A minibinder against the transcriptional repressor KstR2

The starting design was a 63-residue helical minibinder that lay across a largely helical, hydrophobic surface of KstR2, an HTH-type transcriptional repressor from Actinomycetes.

Target sequence: MTVMSYDVNRRRVIAVAAELFARNGYHGTGIAELGRAAGLGRGALYHYIGSKEAVLYAISKDQVDSMNAAAEEVLDSGLPADELLREMARVLVRNISDHRSEWAVFFREYQALTGERRDAVVAARERYEGYWRQALDQGVRSGVLRPTPRLLVKGMLGMLNYTYLWFTPDGDLSPEELADLFLDALIDGIRR

Starting binder: MVEELKKIARDSDNVYDQVLALMLAGAYMYGKNNGWSEEEIEEYMKEIVKAFKDWVLGEDDDD

Predicted starting complex, target first:
Amino acid sequence: MTVMSYDVNRRRVIAVAAELFARNGYHGTGIAELGRAAGLGRGALYHYIGSKEAVLYAISKDQVDSMNAAAEEVLDSGLPADELLREMARVLVRNISDHRSEWAVFFREYQALTGERRDAVVAARERYEGYWRQALDQGVRSGVLRPTPRLLVKGMLGMLNYTYLWFTPDGDLSPEELADLFLDALIDGIRR
Amino acid sequence: MVEELKKIARDSDNVYDQVLALMLAGAYMYGKNNGWSEEEIEEYMKEIVKAFKDWVLGEDDDD
Repeated sequence: MTVMSYDVNRRRVIAVAAELFARNGYHGTGIAELGRAAGLGRGALYHYIGSKEAVLYAISKDQVDSMNAAAEEVLDSGLPADELLREMARVLVRNISDHRSEWAVFFREYQALTGERRDAVVAARERYEGYWRQALDQGVRSGVLRPTPRLLVKGMLGMLNYTYLWFTPDGDLSPEELADLFLDALIDGIRR
Repeated sequence: MVEELKKIARDSDNVYDQVLALMLAGAYMYGKNNGWSEEEIEEYMKEIVKAFKDWVLGEDDDD
């Protein structure tokens, strides 16, 4: 078995699971149902995933890790602080739009994780919020932005994250245009 | 509550009202997903409204 074959098949199984969990709920999706949807017998299925909780962990952790990596790239870009916030929002809304099932599962179901898996996902989520605070703090220190209460960082992220429920890119707006709409209003209100 | 806020966001002509409504819908869902009581969620949403009005809209009176 090659590394590419295993990884490709594993990602496919995780994507199928995310879709089923998003539709039927984590607790409402059985292993047998997942095997049928993935076209795998039970033994092959367990080879790729190990357990239902391990799949939930992979879905949740992969999404947050991807966003943390993207936020690090944005923060390293050299953009002015207000543009950092806009670019972070664009990347977030695009990722949510492209991975709606995975994000729906994460936002609704990550509390079903236990022990070290839950702790790791929570810590990764907190790190992501911290990158947003870093961008805002840079704007405040440079005099570009007014001081930002921590509560509004959570409010901004709540708003952007919530697009997983209602936004589809089939309409008149791209994910980036939607992010710009939200952030233009917010940044114009807090600019110095 | 979420459905009412989504309707406001959809039907409003004012982008700030749309943004606030969606921010509140997100706050409500965050609280629900974390098992908060309705009272806790309402208090959180009230704090967001105040912060949004004072900070983003400039509705603070000390200008």

All structures and binding effects described here were computed, and none has been tested experimentally.

From helix 2, binder Val19, Leu22 and Met23 covered a patch around target Met159, Phe182 and Leu186, while binder Asn33 and Asn34 hydrogen-bonded to the target helix carrying Phe107, Tyr110 and Gln111. Helix 3 ran along target Leu151 and Leu152, setting binder Trp55 against the neighbouring loop. Helix 1 leaned on target Tyr162.

Variant 1. The mutation was leucine in place of Ala25, which sat in helix 2 against target Tyr162. In this variant, the predicted interaction with the target was strengthened, and it became the current lead. Leucine kept the contact, probably covering more of the ring than a methyl group could, although binder Val2 no longer reached that tyrosine.

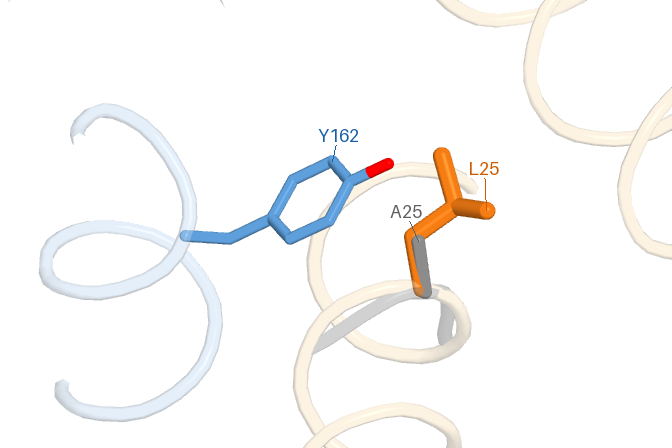
Leucine (orange) in place of Ala25 (gray), with target Tyr162 (blue). Here and below, any dashes link polar atoms that lie close in one sampled model; only those that persist from model to model count as bonds in the text.

Variant 2. Phenylalanine went in place of Asn33, a helix 2 residue that rested on target Arg108 in the current lead. It would seem that this left predicted affinity far lower. No reliable binding arrangement emerged; a bulky ring without hydrogen-bonding groups may suit this polar edge poorly.

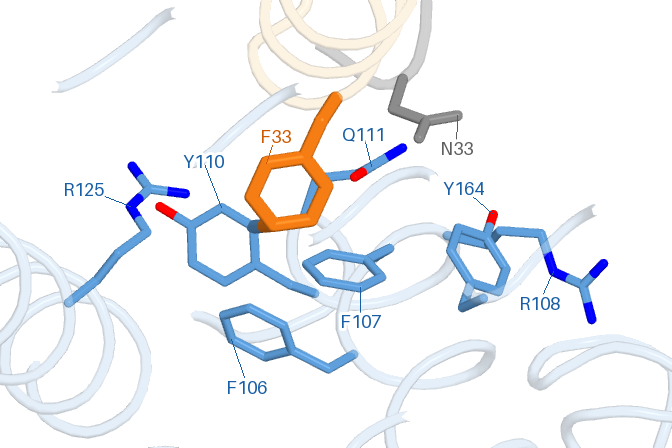
Phenylalanine in place of Asn33, with target residues including Phe107, Arg108, Tyr110 and Gln111.

Variant 3. Glycine in place of Asn33 removed the side chain that met target Arg108. This binder was a weaker predicted hit than the current lead. Its placement was uncertain, but glycine plausibly cost both a contact and some helix stability.

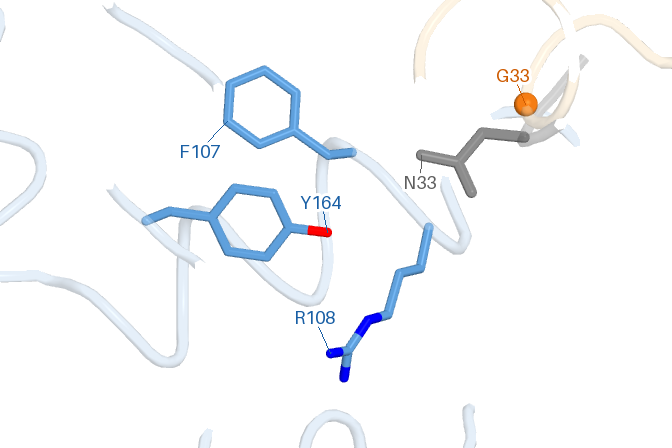
Glycine in place of Asn33, with target Phe107, Arg108 and Tyr164.

Variant 4. Valine was put in place of Leu25, which lay against target Tyr162. The modelled interaction was weakened, and the new contacts could not be assigned with confidence. Valine is shorter and less comfortable in a helix, and either property could have mattered.

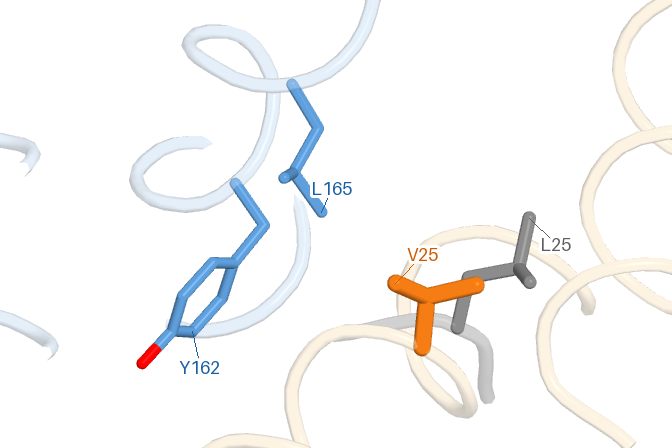
Valine in place of Leu25, with target Tyr162 and Leu165.

Variant 5. In helix 3, serine went in place of Tyr44, which covered target Leu151. Expected affinity came out much lower. The model found no convincing seat for the binder; presumably a small polar group left that leucine exposed.

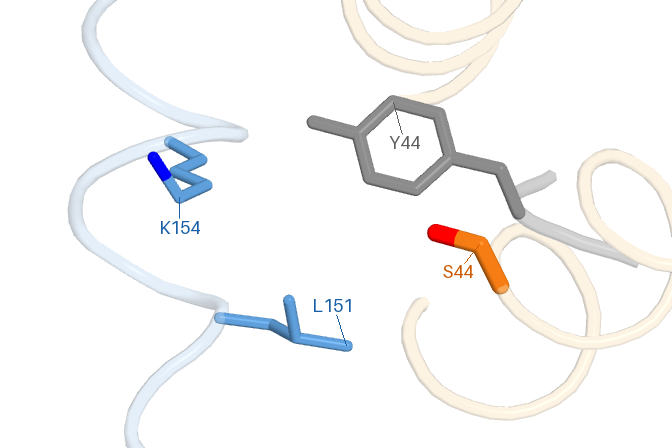
Serine in place of Tyr44, with target Leu151 and Lys154.

Variant 6. This had tyrosine in place of Lys6, a helix 1 residue that only grazed target Tyr162. It was predicted to bind more weakly than the current lead. The complex was poorly defined, though a rigid ring may be harder to accommodate here than a flexible, charged chain.

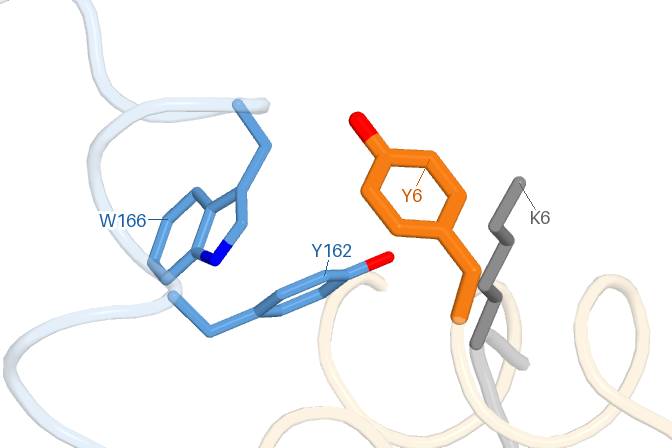
Tyrosine in place of Lys6, with target Tyr162 and Trp166.

Variant 7. Arginine in place of Lys6 changed the same glancing contact with target Tyr162. The computed interaction was essentially preserved, and the current lead kept its lysine. Arginine hydrogen-bonded to the tyrosine without evident gain, perhaps because water competes well for such a bond.

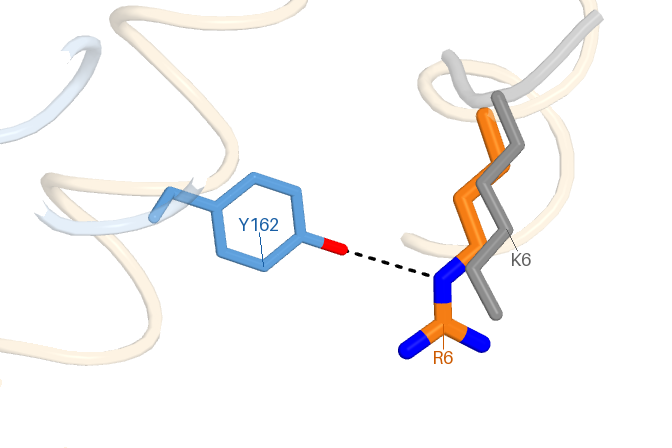
Arginine in place of Lys6, with target Tyr162.

Variant 8. Valine went in place of Ile48, which pressed on target Leu151 from helix 3. This appeared to leave predicted affinity far lower. No dependable complex was obtained, but such sensitivity to a single carbon suggests close packing, against the target or within the binder.

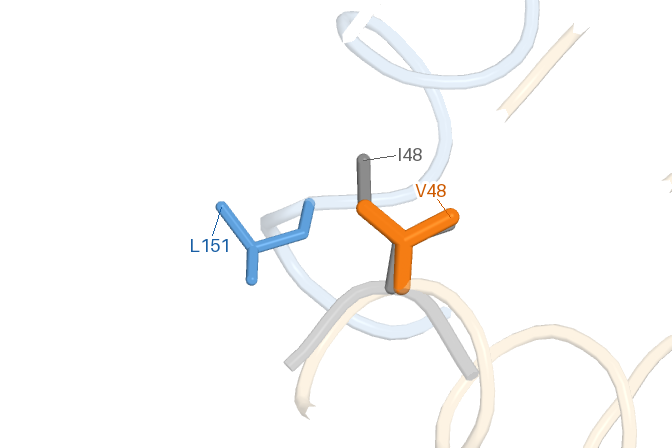
Valine in place of Ile48, with target Leu151.

Variant 9. The mutation was valine in place of Gly26, where helix 2 brushed target Gly158 and Tyr162. The result was a far weaker predicted hit than the current lead, with no trustworthy placement. The two backbones probably approach too closely here to admit a branched side chain.

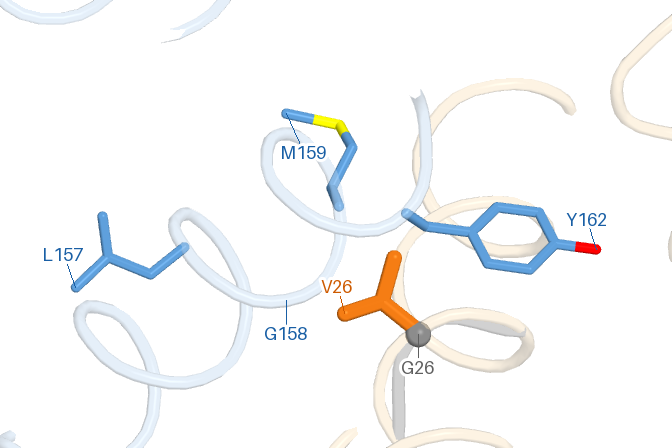
Valine in place of Gly26, overlaid on the earlier design's pose, with target Leu157, Gly158, Met159 and Tyr162.

Variant 10. Lysine was put in place of Asp54, a helix 3 residue with no persistent target contact. The predicted interaction was strengthened, and this became the current lead, carrying Leu25 and Lys54. Lysine found no steady partner either, so the contacts do not explain the gain; a longer-range effect of reversing the charge is one possibility.

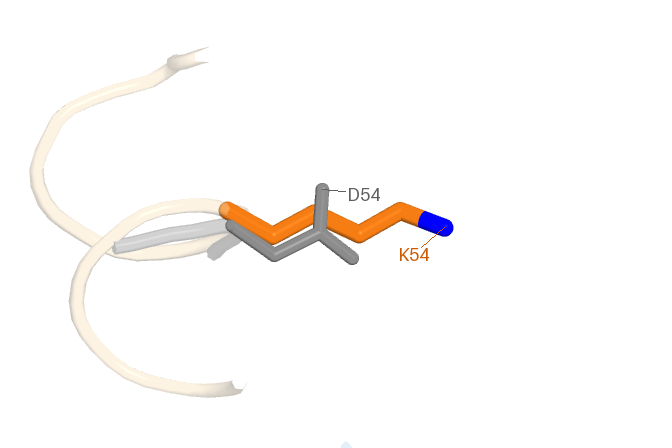
Lysine in place of Asp54, with no target residue near enough to draw.

Variant 11. Serine went in place of Asn33, which in the current lead hydrogen-bonded to the backbone of target Phe107. It would seem that serine left computed affinity lower. Its own backbone bonded to target Gln111, while binder Met29 shifted from target Leu165 to Asn161 and Tyr164. Taken with phenylalanine and glycine, this suggests that the site prefers asparagine's combination of reach and polarity.

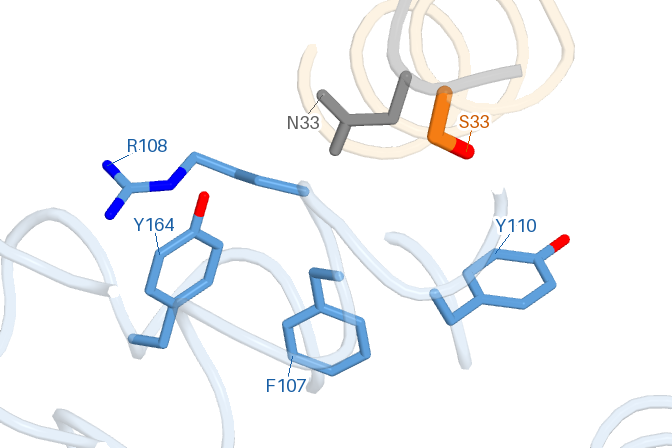
Serine in place of Asn33, with target Phe107, Arg108, Tyr110 and Tyr164.

Variant 12. This had tyrosine in place of Ala51, a helix 3 residue in light contact with target Pro149 and Leu151. The binder was a much weaker hit than the current lead in the predictions. Its position was unresolved; most likely there was too little room for the ring.

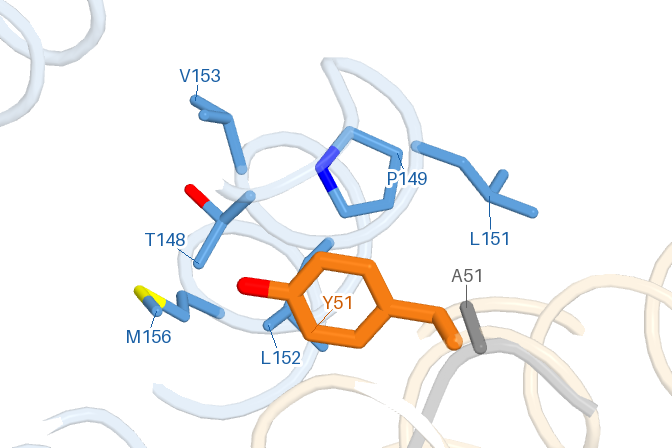
Tyrosine in place of Ala51, overlaid on the earlier design's pose, with target residues including Pro149, Leu151 and Leu152.

Variant 13. Valine was tried in place of Lys6, still at the fringe of target Tyr162. The modelled interaction was weakened. Valine made no lasting target contact, and binder Leu22 also lost touch with Tyr162. A preference for a long, flexible, positive side chain would fit the tyrosine and arginine results too.

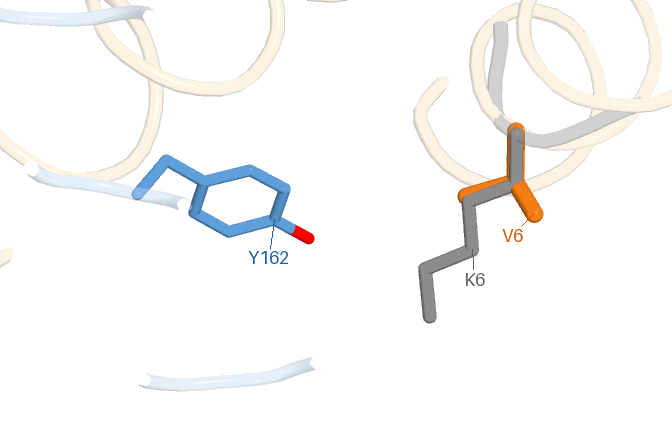
Valine in place of Lys6, with target Tyr162.

Variant 14. Leucine went in place of Tyr44, the aromatic partner of target Leu151. Predicted affinity ended up far lower, and the binding geometry was uncertain. Since serine also fared badly, the position probably needs tyrosine's size or shape, which hydrophobicity alone does not supply.

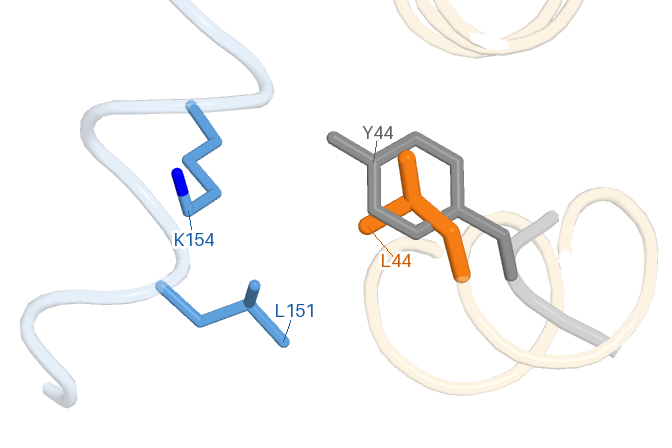
Leucine in place of Tyr44, with target Leu151 and Lys154.

Variant 15. Alanine was put in place of Ile48, also a partner of target Leu151. This was predicted to be a far weaker binder than the current lead, and it could not be placed reliably. Alanine favors helices, so lost packing is the likelier explanation, as with valine.

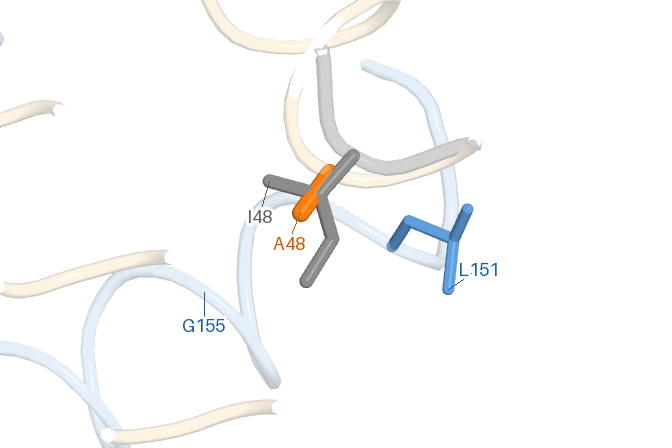
Alanine in place of Ile48, with target Leu151 and Gly155.

Variant 16. Alanine went in place of Leu22, which reached from helix 2 to target Met159, Tyr162, Trp166 and Phe182. The predicted interaction was greatly strengthened, making this the current lead. Alanine retained only Met159, and binder Leu25 lost target Tyr162. However, binder Lys6 now lay against target Leu165 and Trp166, and binder Ala9 also met Trp166. Removing the leucine's bulk may have let helix 1 settle onto the target.

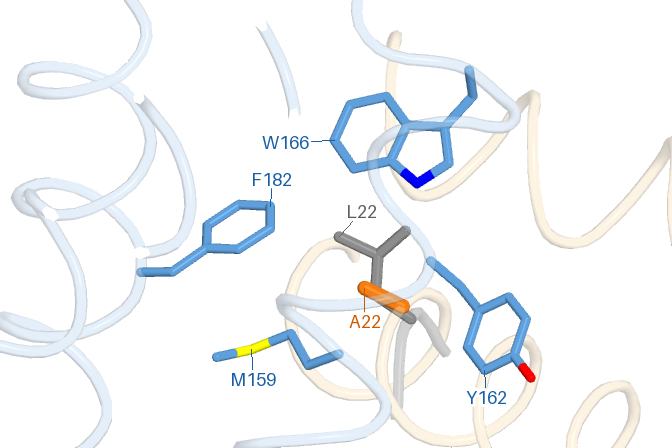
Alanine in place of Leu22, with target Met159, Tyr162, Trp166 and Phe182.

Variant 17. Phenylalanine was put in place of Leu25, which by now rested on target Leu165. This seemed to leave predicted affinity about where it was, so leucine stayed. The ring touched target Tyr162, Leu165 and Trp166, and binder Ala22 and Asn33 gained packing against target Phe182 and Phe107, respectively. Binder Lys6 lost target Leu165, so gains and losses may have balanced.

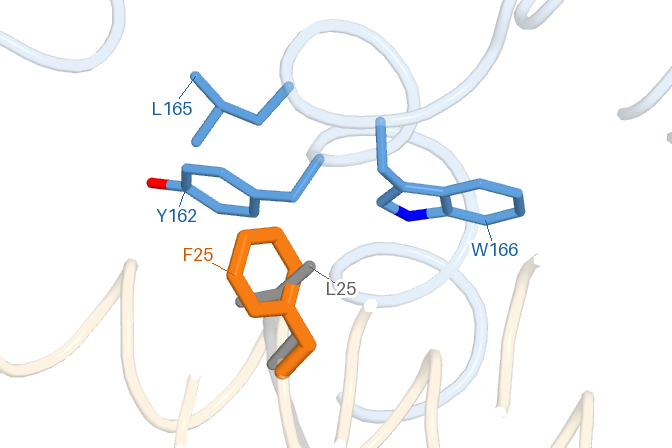
Phenylalanine in place of Leu25, with target Tyr162, Leu165 and Trp166.

The best design overall was variant 16, which carried alanine in place of Leu22, leucine in place of Ala25 and lysine in place of Asp54. It was predicted to bind far better than the start, through a confidently modelled interface.

Final binder: MVEELKKIARDSDNVYDQVLAAMLLGAYMYGKNNGWSEEEIEEYMKEIVKAFKKWVLGEDDDD

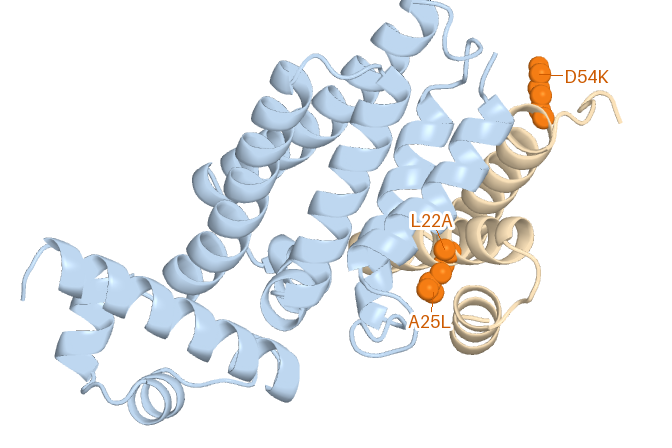
The whole final complex, with the target pale blue, the binder pale orange and the side chains that differ from the start as orange spheres.

For this target, the predictions favor a hydrophobic helix 2 with bulk in selected places. Binder Val19 and Met23 covered target Met159 and Leu186, and binder Met29 covered target Tyr162 and Leu165, though none was varied. Among them, small residues did best at positions 22 and 26, alanine over leucine and glycine over valine, while position 25 preferred a larger hydrophobe, leucine or phenylalanine. At the polar edge, asparagine was favored at position 33, hydrogen-bonding to target Tyr162 and the Phe107 backbone, while binder Asn34 bonded to target Tyr110 and Gln111.

On helix 3, the predictions favor Tyr44 and Ile48 against target Leu151, a small residue at position 51, and lysine over aspartate at 54. Binder Trp55, also unvaried, held the target loop at Arg146, Pro147 and Pro149. Helix 1 met target Trp166 through Lys6, Ala9 and Arg10, and a long, positive side chain suited position 6. The changes most to avoid, judging by the predicted losses, are trimming Tyr44 or Ile48 and adding bulk at positions 26, 33 or 51.